A tyrosine, set among isoleucines and a leucine on a helix, was the landmark of the site on the target, a Swiss Army Knife 2H phosphoesterase domain-containing protein from Gammaproteobacteria. The helix also carried a glutamate, and a nearby strand added a lysine and an aspartate.

The target sequence was: MRTTDRIGCEYAIITASLHLAQNGKLMISDNNLVYLNIDDEYIHRLFPLLQNQQIKKPDYFTDEKPVGAHITAIYPEENRKIRKEELDQEHVFTVKDIVTAEIDTKTYYAILVDSSSLLQLRRRHGLSDMLCFKGYSIGFHITIGIMLNHNGPKNLDN

The starting minibinder, of 63 residues, was: KMVLTEEQFDRIFRALTRLLDRADGNPEAAKHGVESLEIAGEVLSDKDYEDLIERVMRRLAQQ

Co-folded model of the target and the binder:
Amino acid sequence: MRTTDRIGCEYAIITASLHLAQNGKLMISDNNLVYLNIDDEYIHRLFPLLQNQQIKKPDYFTDEKPVGAHITAIYPEENRKIRKEELDQEHVFTVKDIVTAEIDTKTYYAILVDSSSLLQLRRRHGLSDMLCFKGYSIGFHITIGIMLNHNGPKNLDN
Amino acid sequence: KMVLTEEQFDRIFRALTRLLDRADGNPEAAKHGVESLEIAGEVLSDKDYEDLIERVMRRLAQQ
């Protein structure tokens, strides 16, 4: 994070912590992504605060990928069939911090979150406490921005 | 009114202090600092807001 990015990030942490709803409804996409559907304002309000023209808004609002703002609970490659009674259930989460992660050709700007109920959902399905995505162990998070890097660090898609 | 855990308080304290420390040379930091104080005053319990302001002002006075 550069100095300008840090100013926006500090305000984003305050806004997310004090002003945005910290709950959502569990859903499943056509591609078997199990996710917590959250307030789209997490992206719409916080993405502009990153103030870097190279950072792009996540592509979650198109007809092909209409997930919106979300917290992934189970990635498709974790290969678990979600129990039907889990869907449409409300979960709460707590905003922790804003981080960056360089994965393959992308840098992800994300808000780390904790959620004991999402953690228990994973445990009920025999999954580890950390998400497994393309062999990487990652925590619950809200992606608010993505920057393309030329020199290919590891890739995080959701 | 919202009551903060110790960890949440520390996070907000650090963020607000960094914004206000930068305010005297950065109009964006000043704007965000003022907006953050307004949000905190609207949302936090009176105790947490007063504690936050006292701690921020003490830290800035030491710089």

Every structure and binding effect described here was computed, not measured.

The binder's first helix lay along target I7, E10, I14 and L18 and reached target K96, while its second helix covered target Y11. Each mutant was made from and compared with the reference, the best design so far. Residues belong to the binder unless marked as the target's.

Computationally, the mutant carrying R11G, R22K and L44Y bound far less favorably than the starting design. R11 had hydrogen-bonded to the backbone of target V95 and K96, R22 had rested on target I7, and L44 had grazed target L18. The mutant could not be placed reliably, and no single edit could be blamed.

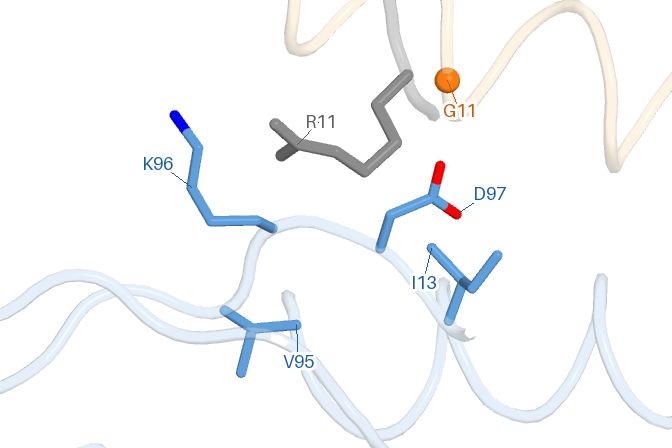
R11G, laid onto the earlier pose near target I13, V95, K96 and D97, with the old side chain gray, the new orange and target residues blue. Dashes in these pictures mark polar contacts in a single prediction; some don't hold up in repeat predictions, and the text doesn't count them.

Predicted binding dropped sharply with I12F. In the first helix, I12 had lain against target S17 and L18, whereas the mutant had no dependable pose. The rigid ring may have been too large for that space.

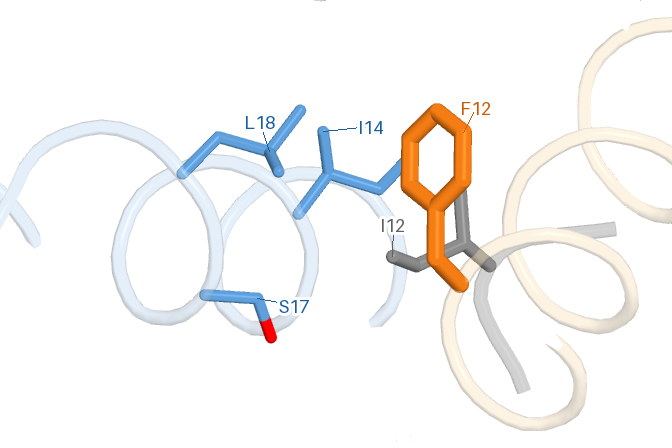
I12F beside target I14, S17 and L18.

With I12V in place, the binder was predicted to bind better, and this mutant became the reference. Valine kept target L18 but left target S17, while L4 and V43 gained contact with target L18 and E7 lost its salt bridge to target K96. A smaller branched side chain perhaps let its neighbors close around the leucine.

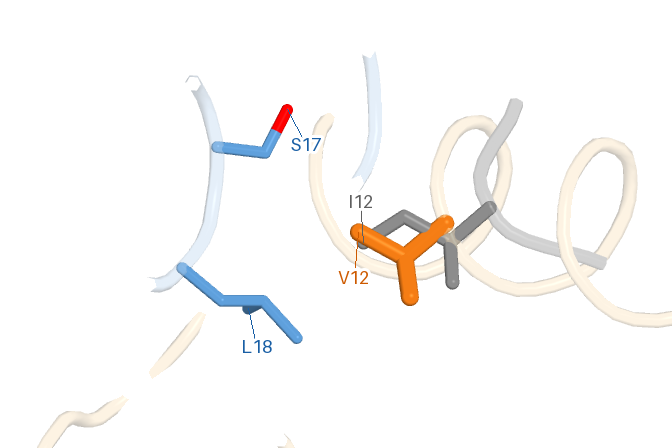
I12V beside target S17 and L18.

In the computation, the L19F mutant bound less favorably than the reference. Phenylalanine met target I7, E10 and Y11 just as leucine had. Along the same helix, however, R11 traded its backbone hydrogen bonds for salt bridges to target E10 and D97, and L4 left target L18, suggesting that the ring shifted the helix.

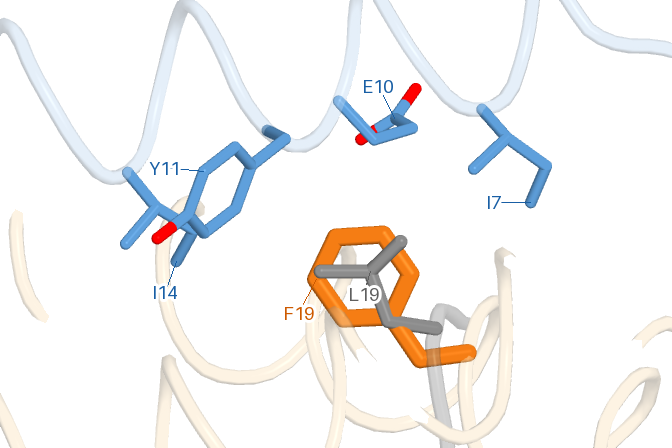
L19F among target I7, E10, Y11 and I14.

Modelled binding fell with A15L. Alanine, in the first helix, had faced target E10 and I14; leucine also reached target I13, and R22 gained a salt bridge to target E10. Despite these additions, the bulk may have hindered close approach of the helices.

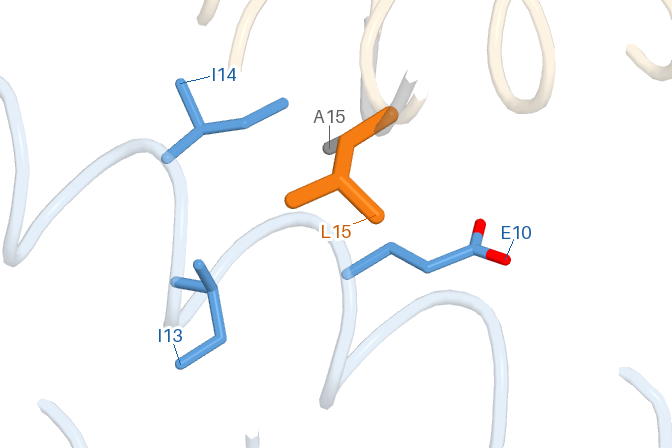
A15L facing target E10, I13 and I14.

With M2Y, E28S and E35L, the binder was expected to bind far worse. M2 had touched target L18, while E28 and E35 in the second helix had hydrogen-bonded to target Q51 and Y11, respectively. A leucine side chain cannot form such a bond, but without a trustworthy pose or separate edits the cause remained open.

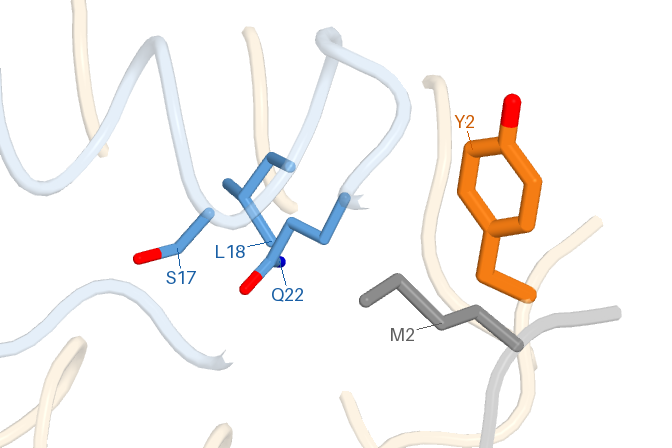
M2Y near target S17, L18 and Q22.

Computationally, the mutant carrying E28V, H32L and E35R bound less well than the reference. L32 and R35 still lay against target Y11, but the hydrogen bond to it was gone, and V28 only brushed target I7 and Q51. Losing the polar bonds to target Y11 and Q51 may have contributed.

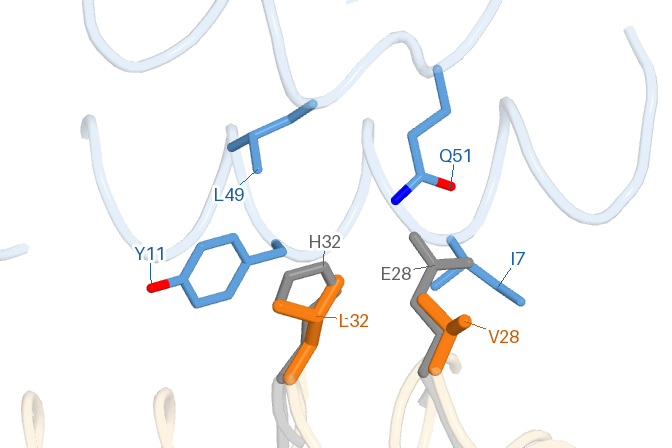
H32L and E28V near target I7, Y11, L49 and Q51.

Predicted binding rose with A15G, which joined I12V in the reference. Glycine scarcely reached target E10 and I14, where alanine had packed. E7 regained its salt bridge to target K96, and R11 turned from target V95 and K96 toward target E10 and D97. The benefit probably came from this rearrangement.

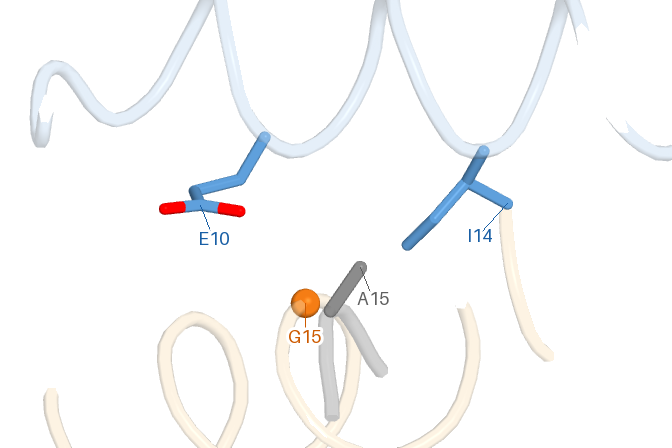
A15G facing target E10 and I14.

With E7D in place, the binder was predicted to bind much worse. The shorter acid, early in the first helix, kept the salt bridge to target K96, while R11 moved from target D97 back to target K96. These modest changes did not explain so large a loss.

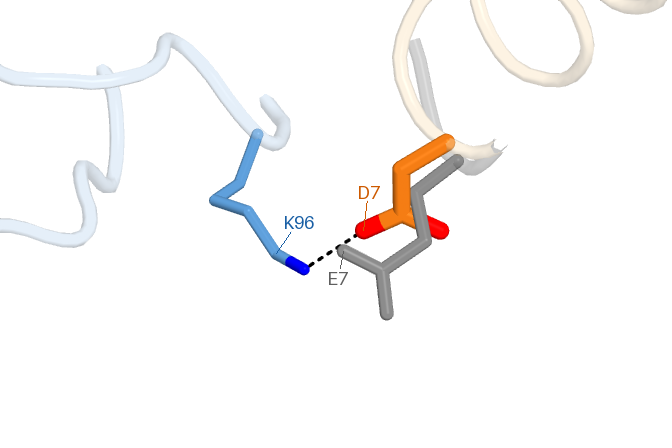
E7D beside target K96.

As modelled, the H32L mutant bound far less favorably than the reference. Leucine sat against target Y11 as histidine had, but E7 lost its salt bridge to target K96, Q8 left target T94 and N26 left target I7. The cost seemed to lie in the seating of the whole binder.

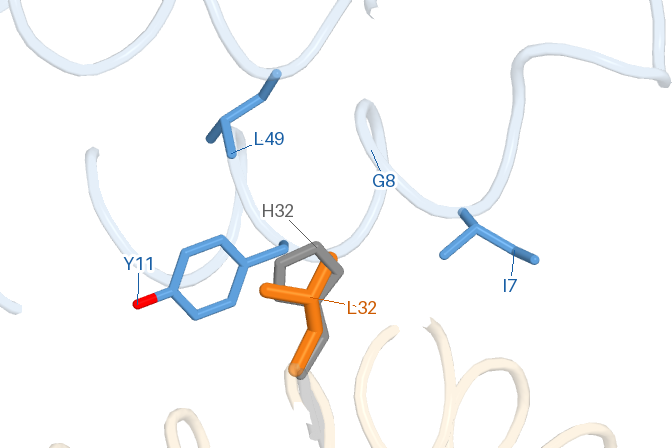
H32L near target I7, G8, Y11 and L49.

Computed binding fell steeply with N26S. From the loop between the first two helices, asparagine had leaned on target I7, which the shorter serine hardly reached. That contact, or the loop's shape, may have mattered, although the size of the effect was unexplained.

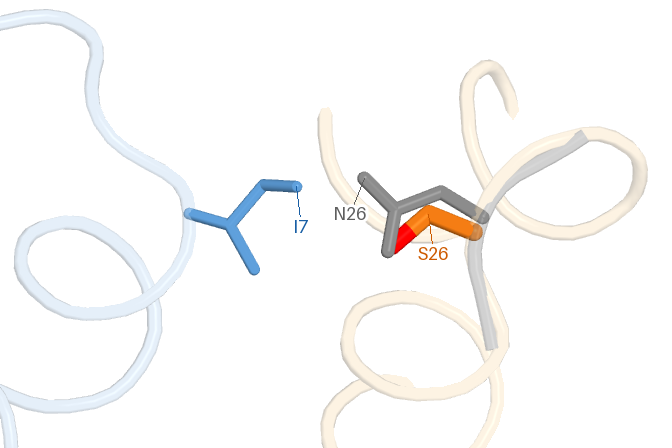
N26S beside target I7.

With G15A, I39M and E50R, the binder was expected to bind about as well as the reference, which was retained. Alanine restored packing against target E10 and I14. Methionine kept the isoleucine's contacts with target Y11, L18 and H19 and added target I14 and T15, while position 50, in the third helix, made no lasting contact. R11 lost its salt bridges, possibly offsetting the added packing.

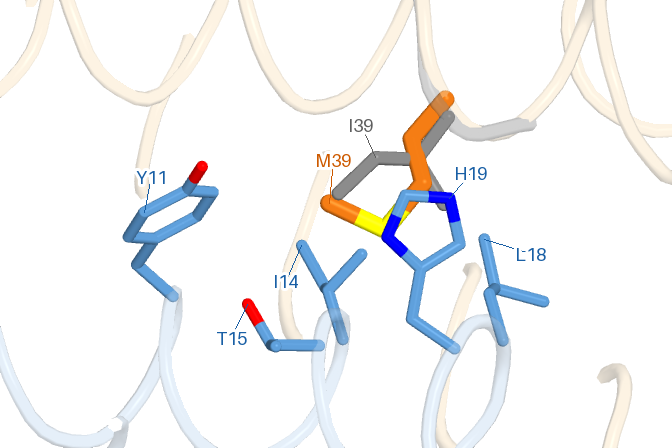
I39M among target Y11, I14, T15, L18 and H19.

Computationally, the mutant carrying M2Q, E7D and L19Y bound much less favorably, and its position on the target was uncertain. The edits brought polar groups to positions that had covered target L18 and I7, and shortened the partner of target K96. E7D had been damaging alone, so the share of the others was unknown.

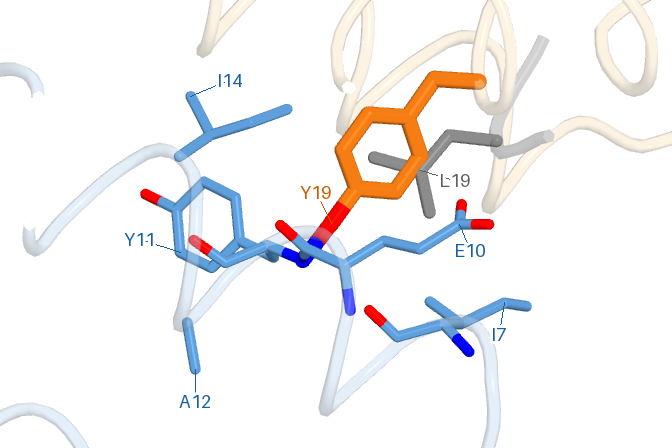
L19Y among target I7, E10, Y11, A12 and I14.

Predicted binding stayed roughly level with R11V, E28Q and H32L, leaving the reference unchanged. Valine gave up the arginine's salt bridges to target E10 and D97 and rested on target K96, whose backbone R14 now hydrogen-bonded. Q28 kept the bond to target Q51, and L32 stayed on target Y11. The accompanying edits apparently compensated for H32L, which had been costly alone.

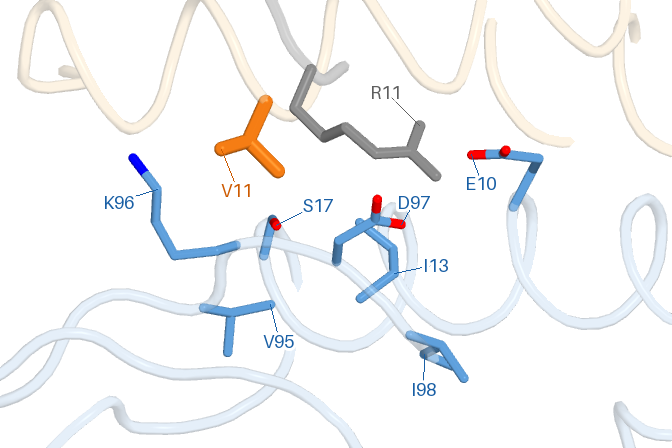
R11V near target E10, I13, S17, V95, K96, D97 and I98.

With R11V, G15A and H32L in place, the binder was predicted to bind better, and this mutant became the reference. V11 exchanged the arginine's salt bridges for packing against target V95 and K96, and R14 again bonded to the strand's backbone. A15 met target I13 and I14, L16 gained target I14, and L32 kept target Y11, although N26 left target I7. Valine and alanine may together have suited the nonpolar surface between the target's helix and strand, but no edit could be credited alone.

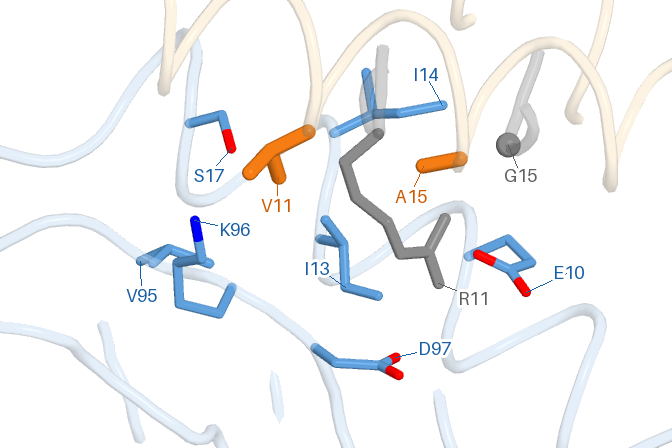
R11V and G15A near target E10, I13, I14, S17, V95, K96 and D97.

In the computation, the A40F mutant bound less favorably than this reference. Alanine, in the second helix, had only skimmed target L18; phenylalanine pressed on target I14 and L18. Meanwhile V11, V12 and L16 lost target V95, L18 and I14, respectively, as though the ring had pushed the first helix aside.

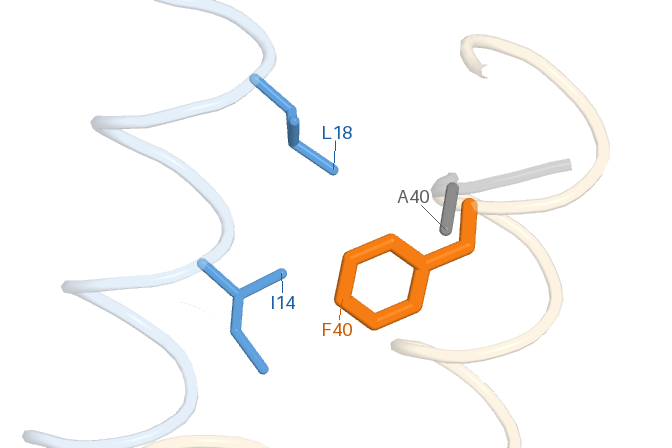
A40F beside target I14 and L18.

The best design overall therefore carried R11V, I12V and H32L, with position 15 returned to alanine. It was predicted to bind far better than the start, through a confidently modelled interface.

Its sequence was: KMVLTEEQFDVVFRALTRLLDRADGNPEAAKLGVESLEIAGEVLSDKDYEDLIERVMRRLAQQ

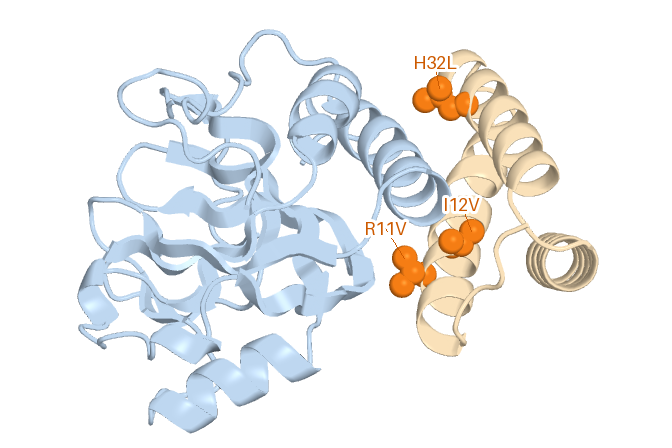
The final complex, with the target pale blue, the binder pale orange and side chains differing from the start as orange spheres.

The predictions favored compact nonpolar side chains along the target's helix: valine at binder position 12 against target L18, alanine or glycine at 15 depending on its neighbors, and leucine at 19 against target I7 and Y11. L16 and I39 completed this surface. Valine at 11 suited the strand in the combinations tried, and leucine at 32 was favored only alongside V11 and A15.

Around this core, the favored design kept glutamate at 7 for target K96, R14 for the strand's backbone, R18 for target E10, and hydrogen-bonding side chains at 28 and 35 for target Q51 and Y11. The predictions disfavored shortening E7 or N26, introducing L32 alone, and placing leucine at 15 or phenylalanine at 12, 19 or 40, even where the larger side chain touched more of the target.